Side-chain substitutions in a minibinder against a Methylovirgula beta/gamma crystallin

Target sequence, possibly one domain of the protein: MRHWRMALAAALILQTAAAPAAGLLDRSANRLPDIVEQDNGGNLLSRIEFVEHHRNDYIYRLPVECFSSCTLLLGISGACVPQGAVLYFHGATIDGKLAPASLNNYAASYYPPNIRRWVAAHHALQRTSFTRMTWQQAAAIGVKVCP

Starting binder, 94 residues: KKKDEDEDEDEDDEDDLKLDFDDPEDLEELDKFLAKVIRAAKKASKKDSNKSEAELFLESLKTFDEDGSDAPIKRLRKLFEKNLFSFPGLPIDQ

Predicted structure:
Amino acid sequence: MRHWRMALAAALILQTAAAPAAGLLDRSANRLPDIVEQDNGGNLLSRIEFVEHHRNDYIYRLPVECFSSCTLLLGISGACVPQGAVLYFHGATIDGKLAPASLNNYAASYYPPNIRRWVAAHHALQRTSFTRMTWQQAAAIGVKVCP
Amino acid sequence: KKKDEDEDEDEDDEDDLKLDFDDPEDLEELDKFLAKVIRAAKKASKKDSNKSEAELFLESLKTFDEDGSDAPIKRLRKLFEKNLFSFPGLPIDQ
């Protein structure tokens, strides 16, 4: 007859707050047991925010095929590229057109200096077409290769 | 028939959301606006360690003045308020 109070206590487990964070971390964490095969990039500002929150991670494995805003993960201090990885750079776009230079310069400010020099030398952020960097090319300019 | 092109007078918000990057003046105004917003976000992030520059950039974009002299900026702001700010490259899985 007084069992109703126990049901209320069980309903207060507060699990709701944890689930959304776990989903985001699961997708962006690049966990060592799960290798991310492909990341198509996406919203530039969301990716920059992710990089800012993870900037000091000791190790961060990039996806094997890393497109567009995915390449901003190189700004994480512990970033490494897997063997066989390919990174695909292009300038940010709005409505299918190249974004103004200030936005692309802002995005580029999140790359480490070696990547900034490379993308500038290849004009990679000044076009909407891809500029490819293989994992060997990345290693040659000082990007860590994942163990 | 000599038609009426009046059907284009139904200017809905979609015309306000389309940016004309082929017009150099519109592109220059947008570039100046983005530079201002980015600068404001960088200043704010130095004072507020609880928010990222990207979060502060979005907040600054929402709170910037939308007087009529900044028509391209007004369109960009509507994009942020209605939809995610999209940067197409590869197709994002729907």
């Amino acid at each position: 007859m007084r069992h109703w109070r126990m049901a209320l206590a069980a309903a207060l487990i507060l699990q709701t707050a944890a689930a959304p964070a776990a989903g985001l971390l699961d997708r962006s964490a690049n966990r060592l047991p799960d290798i991310v095969e492909q990341d198509n990039g996406g919203n530039l500002l969301s990716r920059i925010e992710f990089v800012e929150h993870h900037r000091n991670d000791y190790i961060y494995r990039l996806p094997v095929e890393c497109f567009s805003s995915c390449t901003l993960l190189l700004g994480i201090s512990g970033a490494c590229v897997p063997q066989g990885a390919v990174l695909y750079f292009h300038g940010a776009t709005i409505d299918g057109k190249l974004a103004p230079a200030s936005l692309n310069n802002y995005a580029a400010s999140y790359y480490p200096p070696n990547i900034r020099r490379w993308v500038a030398a290849h004009h990679a952020l000044q076009r909407t077409s891809f500029t490819r960097m293989t994992w060997q090319q990345a290693a040659a300019i000082g990007v860590k290769v994942c163990p | 028939k000599k038609k009426d092109e009046d059907e284009d007078e139904d200017e809905d918000d979609e015309d306000d959301l389309k940016l004309d990057f082929d017009d150099p003046e519109d592109l220059e105004e947008l570039d100046k606006f983005l530079a201002k917003v980015i600068r404001a976000a960088k200043k704010a992030s130095k004072k507020d360690s609880n928010k990222s520059e990207a979060e502060l950039f979005l907040e600054s974009l929402k709170t910037f003045d939308e007087d009529g002299s900044d028509a391209p900026i007004k369109r960009l702001r509507k994009l942020f308020e209605k939809n995610l700010f999209s940067f197409p490259g590869l197709p994002i899985d729907q």

The site on this crystallin combines helical residues, including L45, E52, S102 and Y106, with loop residues such as N43, T93, I94 and P100. The binder meets it with helices 2, 3 and 4 and with loops on either side of them. All structures and binding outcomes here are computed, and none has been measured. Each round makes substitutions in the parent, the best binder so far.

1. Problem: The binder's loop residue K18 only grazes target D95. K18R: keep or toss, for predicted binding? Solution: Either; predicted binding is about the same, so the parent stays. The pose shifts, and R18 finds no lasting partner. Exchanging one positive side chain for another probably matters little at the edge of the interface.

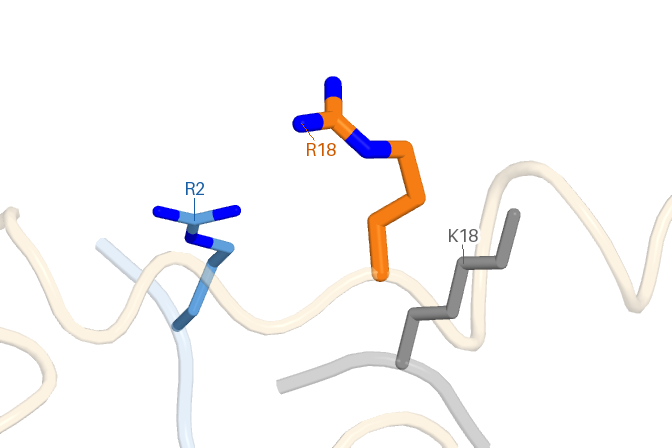
K18R near target R2, with the old binder laid onto the new pose, the old side chain gray, the new one orange and target residues blue. In every panel, a dashed line is a polar contact in that particular model; the text goes by what most predictions agree on, which may be fewer bonds.

2. Problem: I38, in helix 2, rests against target S102 and Y106, while loop residue L84 has no regular partner. Would I38T with L84Y strengthen the modelled grip? Solution: No, the modelled grip weakens, and both are dropped. The variant cannot be placed reliably. Smaller, more polar threonine may cover Y106 poorly, but the two effects cannot be separated.

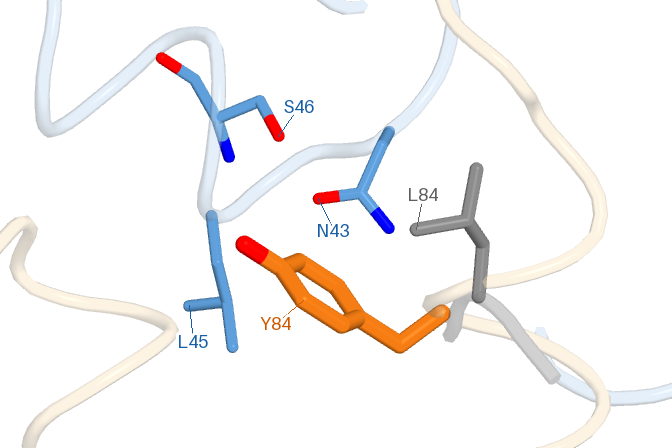
L84Y laid onto the parent's pose, with target N43, L45 and S46.

3. Problem: L30, in helix 2, lies against target P100. Suppose the budget covers only variants predicted to bind better. Does L30W qualify? Solution: It doesn't; predicted binding goes down, and leucine stays. No trustworthy pose emerges. Tryptophan can stack well on proline, but here its large rings may lack room.

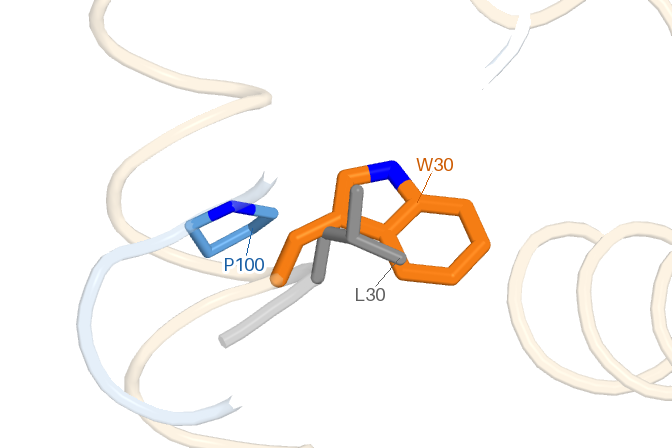
L30W beside target P100.

4. Problem: Consider L30 and its contact with target P100 again. Would L30V be a stronger or a weaker candidate? Solution: Stronger, by prediction, and it becomes the parent. V30 hardly reaches P100, and the pose shifts. Binder F80 gains target I94, and the backbones of binder N83 and L84 hydrogen-bond to target N43. Binder S52 loses its packing on target E52, as does binder F85 on target I94. Since tryptophan fares worse and valine better, less bulk probably lets the binder settle more favorably.

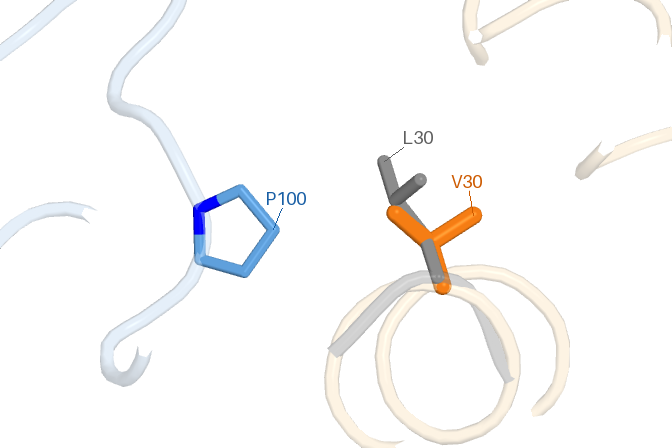
L30V beside target P100.

5. Problem: F57, in helix 3, contacts target L45, L103 and Y106. F57V: keep or toss? Solution: Toss; predicted binding worsens. The pose becomes uncertain. Valine is still hydrophobic, but probably too short to span the patch that the phenyl ring covers.

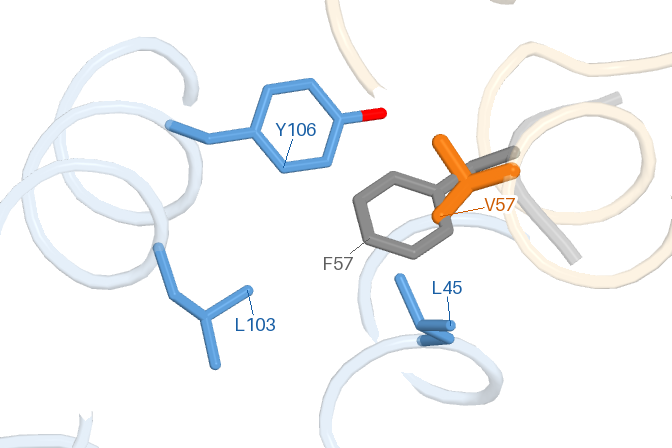
F57V with target L45, L103 and Y106.

6. Problem: In the binder's early loop, L17 has no stable contact, L19 brushes target K97, and F21 sits on target I94, L98 and P100. F80, in helix 4, meets target L45 and I94. Would L17V, L19E, F21Y and F80Y together tighten the grip? Solution: No, the computed grip is far weaker, and the parent stands. There is no dependable pose to inspect. Adding hydroxyls to two rings on nonpolar surfaces could be costly, though no single substitution can be blamed.

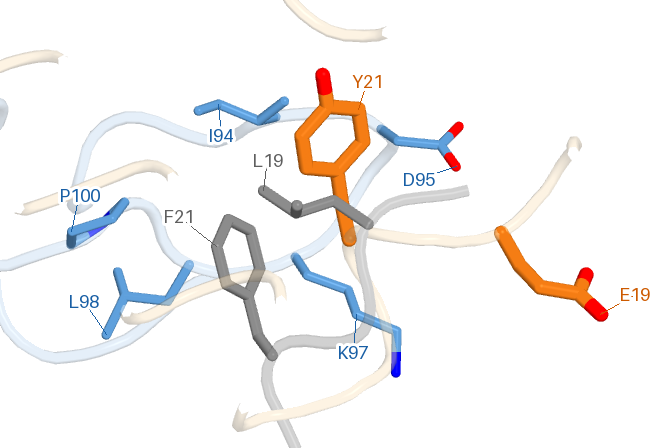
F21Y and L19E laid onto the parent's pose, with target I94, D95, K97, L98 and P100.

7. Problem: D31, in helix 2, touches target P100 and hydrogen-bonds to both the backbone and side chain of target S102. F80 lies on target L45 and I94. Does D31L with F80Y merit a place in the budget? Solution: It doesn't; predicted binding falls sharply, and the placement is unreliable. Leucine cannot make aspartate's side-chain hydrogen bonds, a plausible cost. However, F80Y also appears in round 6 and may contribute.

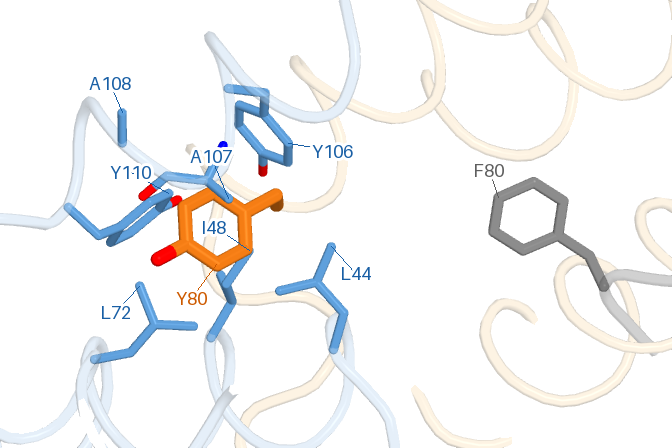
F80Y laid onto the parent's pose, with target residues including L44, I48, L72 and Y106.

8. Problem: F21 covers target I94, L98 and P100. E53, in helix 3, hydrogen-bonds to target Y106 and Y110, and its backbone bonds to target E52, although the two like charges sit close. Is F21D with E53M a stronger or a weaker candidate? Solution: Much weaker, by prediction, so neither is retained. The model finds no convincing pose. Methionine removes a repulsion but gives up the carboxylate that bonds to the tyrosines, while aspartate brings charge to a hydrophobic patch. Either could be responsible.

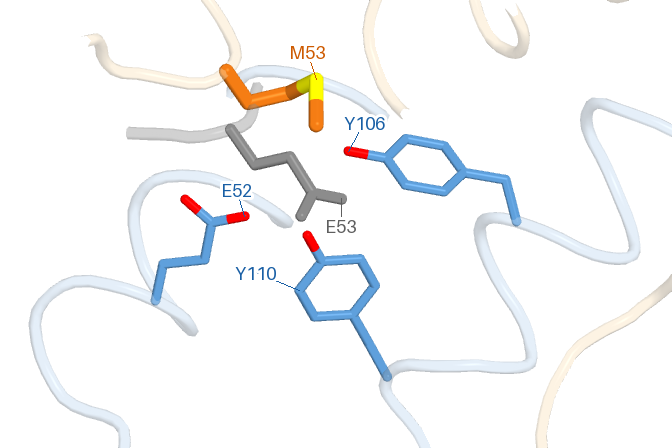
E53M laid onto the parent's pose, with target E52, Y106 and Y110.

9. Problem: In the loop after helix 4, L84 bonds through its backbone to target N43, which F85 barely reaches. L84Q with F85V: keep or toss? Solution: Keep; predicted binding improves, giving a new parent. The pose shifts: V85 packs against target I94, while Q84 and binder S86 pair backbone to backbone with target D95 and T93, respectively. Binder F80 loses I94, and binder N83 loses its backbone bond to N43. The loop now appears to lie along the target like a strand. Valine favors that extended shape, but the credit belongs to the pair.

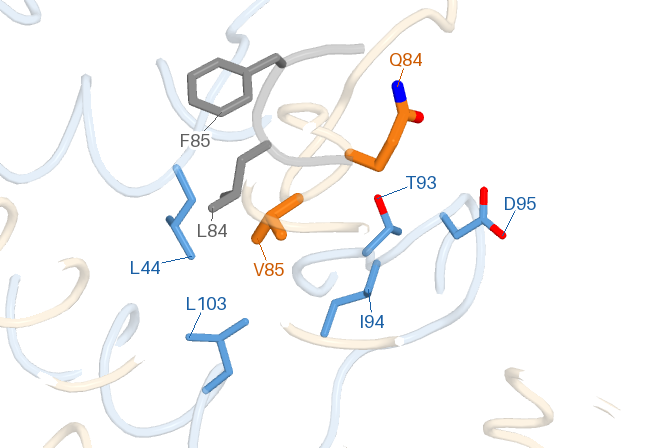
F85V and L84Q, with the old binder laid onto the new pose, near target L44, T93, I94, D95 and L103.

10. Problem: A35, in helix 2, skims target S102, and L79, in helix 4, contacts target I94 and D95. Loop residues L90 and I92 rest on target F130 and F67, respectively. Would A35S, L79F, L90K and I92P strengthen the grip? Solution: No, predicted binding weakens, and all are discarded. S35 and F79 keep their predecessors' contacts, but K90 and P92 hold on to nothing. Lost hydrophobic packing on the two target rings is a likely, though unisolated, cause.

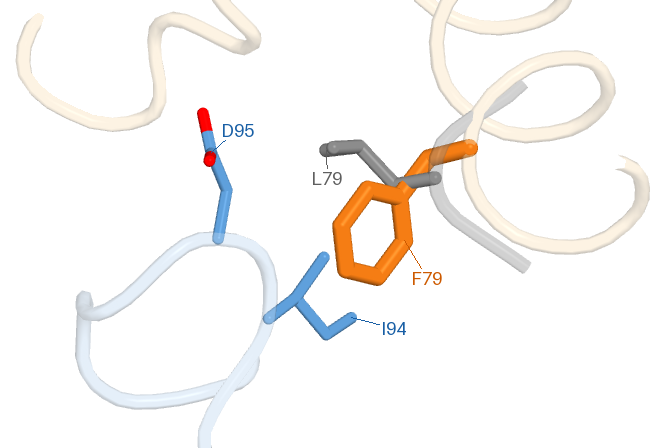
L79F with target I94 and D95.

11. Problem: F80, in helix 4, now touches target L45. Does F80N qualify for the budget? Solution: It doesn't; computed binding drops steeply, and phenylalanine stays. The complex has no reliable arrangement. A small polar amide is probably a poor cover for leucine, and may also support the binder's own fold less well.

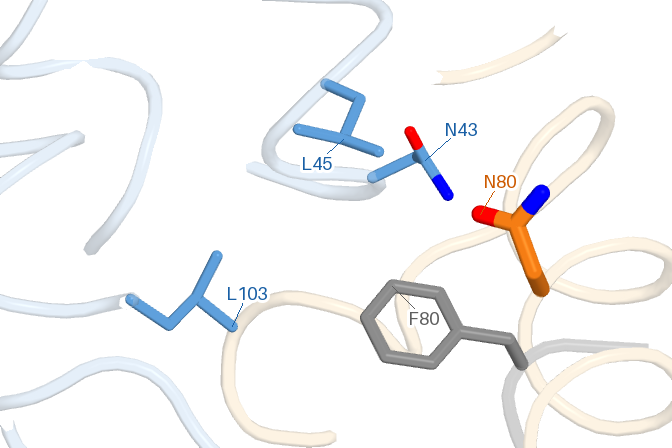
F80N with target N43, L45 and L103.

12. Problem: Loop residue F87 leans on target S68 and H90. Would F87M make a stronger or a weaker candidate? Solution: Stronger, the prediction suggests, and it is carried forward. M87 nestles among target L44, S68, S69, G91 and A92, and forms a backbone hydrogen bond with target G42. Binder E53 also no longer sits close to the like charge of target E52. Flexible methionine seems to enter a recess that a rigid ring fits less well.

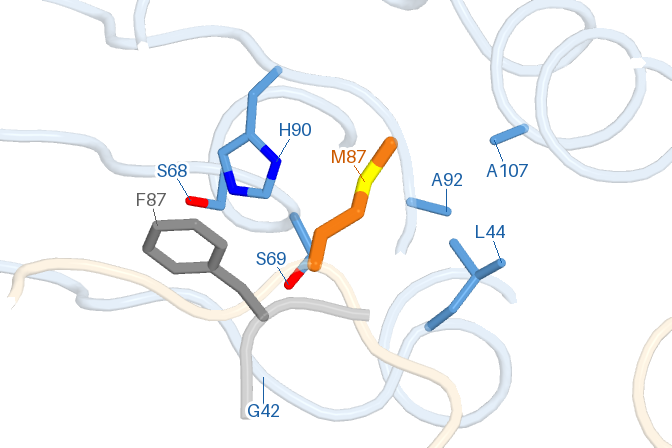
F87M with target residues including G42, L44, S68, S69, H90 and A92.

13. Problem: I38, in helix 2, still contacts target S102 and Y106. I38M: keep or toss? Solution: Toss; predicted binding is far worse, with no credible pose. Methionine preserves hydrophobicity, so isoleucine's compact, branched shape probably matters. Threonine in round 2 is branched but smaller and polar, which suggests, less directly, that branching alone is not enough.

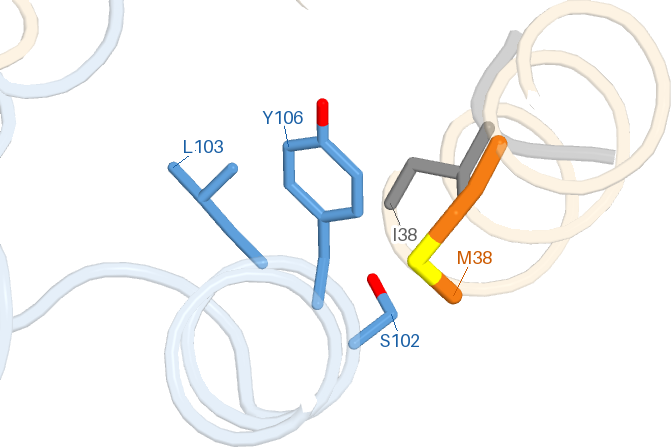
I38M with target S102, L103 and Y106.

14. Problem: Loop residue L90 now makes only glancing contact with target F67 and F130. Would L90Y strengthen the grip? Solution: No, predicted binding stays roughly where it is, and the parent is unchanged. Y90 settles on neither ring. With so little contact to begin with, there is probably little to lose.

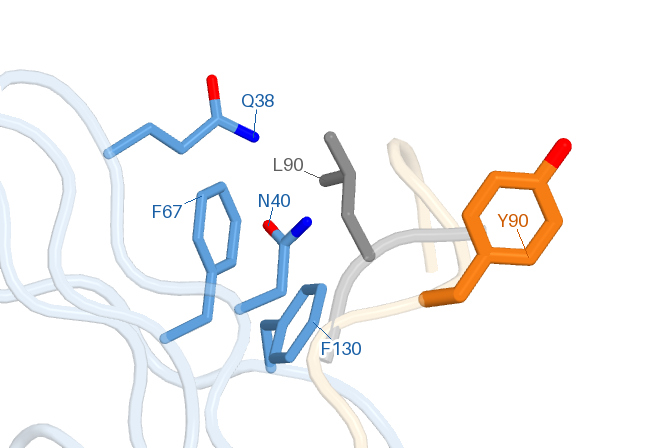
L90Y with target Q38, N40, F67 and F130.

15. Problem: D31 hydrogen-bonds to target S102 beside P100, and L90 lightly touches target F67 and F130. Does D31Y with L90I earn a share of the budget? Solution: It doesn't; modelled binding plunges, and the pose is doubtful. Position 90 tolerates tyrosine, and both variants lacking D31 fare badly, so suspicion falls on the lost aspartate. Still, D31 is never changed alone.

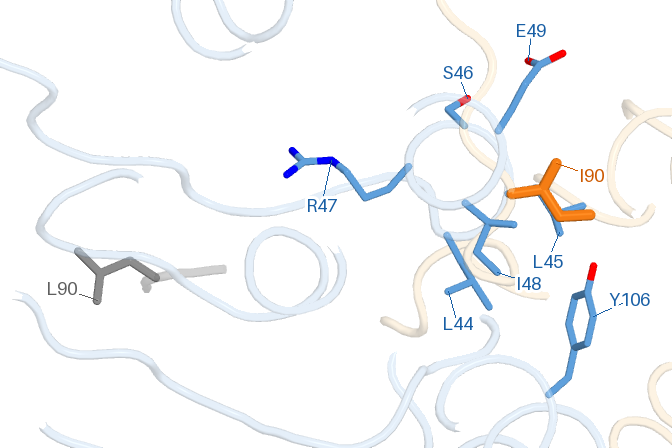
L90I laid onto the parent's pose, with target residues including L44, L45, I48, E49 and Y106.

16. Problem: Loop residue S86 touches target G42 and bonds through its backbone to target T93. Is S86R a stronger or a weaker candidate? Solution: Stronger, as computed, and it becomes the parent. R86 makes the same contacts, while binder M87 gains target H90 and the backbone of binder L90 bonds to target N40. Arginine forms no salt bridge, so its own contacts do not explain the gain; the loop may simply seat better.

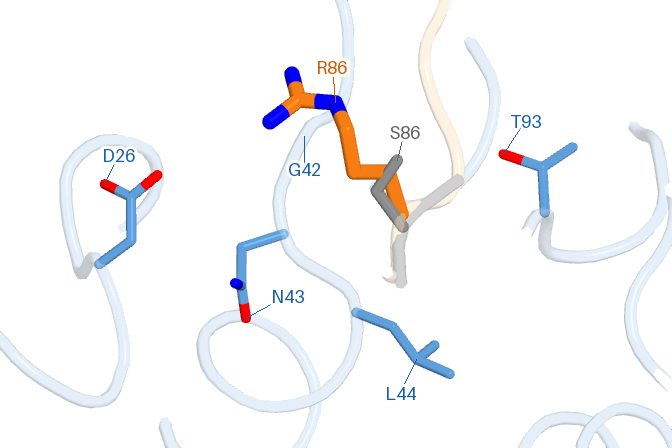
S86R with target D26, G42, N43, L44 and T93.

17. Problem: F21 lies on target I94, K97 and P100, and K42, in helix 2, on target Y106. Q84 pairs with the backbone of target D95. P88 touches target H90, and its backbone bonds to that residue and target S68. F21L, K42R, Q84R and P88S: keep or toss? Solution: Keep; predicted binding improves. L21 retains the ring's partners, R42 adds a hydrogen bond to target S109, and R84 adds packing and a salt bridge with D95. S88 keeps the backbone bonds but loses the packing. Binder D22 gains a salt bridge with target K97, and M87 a backbone bond to target S69, while binder L90 loses its bond to target N40 and its contact with F67. The new polar links plausibly help, though no substitution is isolated.

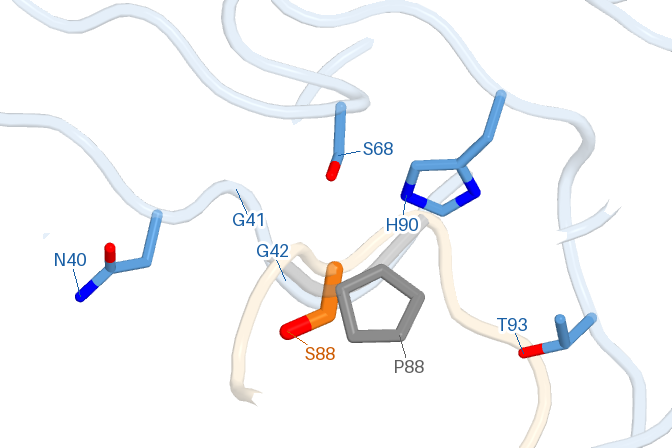
P88S with target N40, G41, G42, S68, H90 and T93.

The best design overall comes from round 17, with a confidently modelled interface and far better predicted binding than the start. Relative to the starting binder, it carries F21L, L30V, K42R, L84R, F85V, S86R, F87M and P88S.

Final binder: KKKDEDEDEDEDDEDDLKLDLDDPEDLEEVDKFLAKVIRAARKASKKDSNKSEAELFLESLKTFDEDGSDAPIKRLRKLFEKNRVRMSGLPIDQ

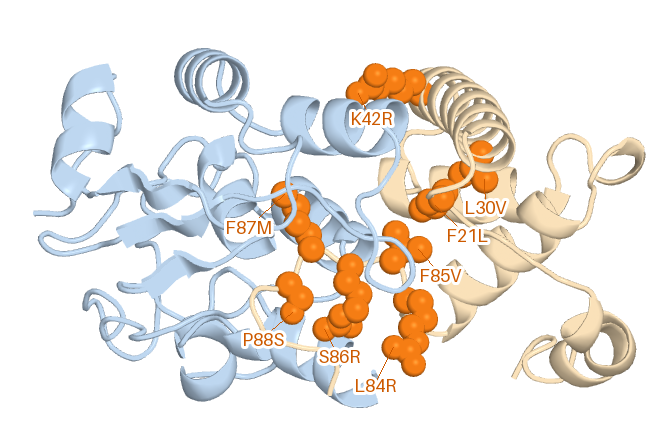
The final complex, with the target pale blue, the binder pale orange and side chains that differ from the start as orange spheres.

What does this target want? The predictions favor well-fitted hydrophobic cover for its L45, L103 and Y106, supplied by binder I38, F57 and F80. Near target P100, they favor small valine at binder position 30 and a nonpolar residue at 21. The evidence for keeping binder D31 on target S102, and binder E53 on target Y106 and Y110, comes only from combined substitutions.

They also favor an extended binder loop at positions 84 to 88, bonding through its backbone to target D95, T93 and G42, with valine at 85 against target I94 and methionine at 87 in the recess by target L44 and S69. Arginine helps at binder position 86, and at 42 and 84 it finds polar partners as part of a successful group. Binder positions 18 and 90 offer no predicted gain in the substitutions tried. The predictions argue against adding bulk at 30, reshaping I38, shrinking F57 or making position 80 polar.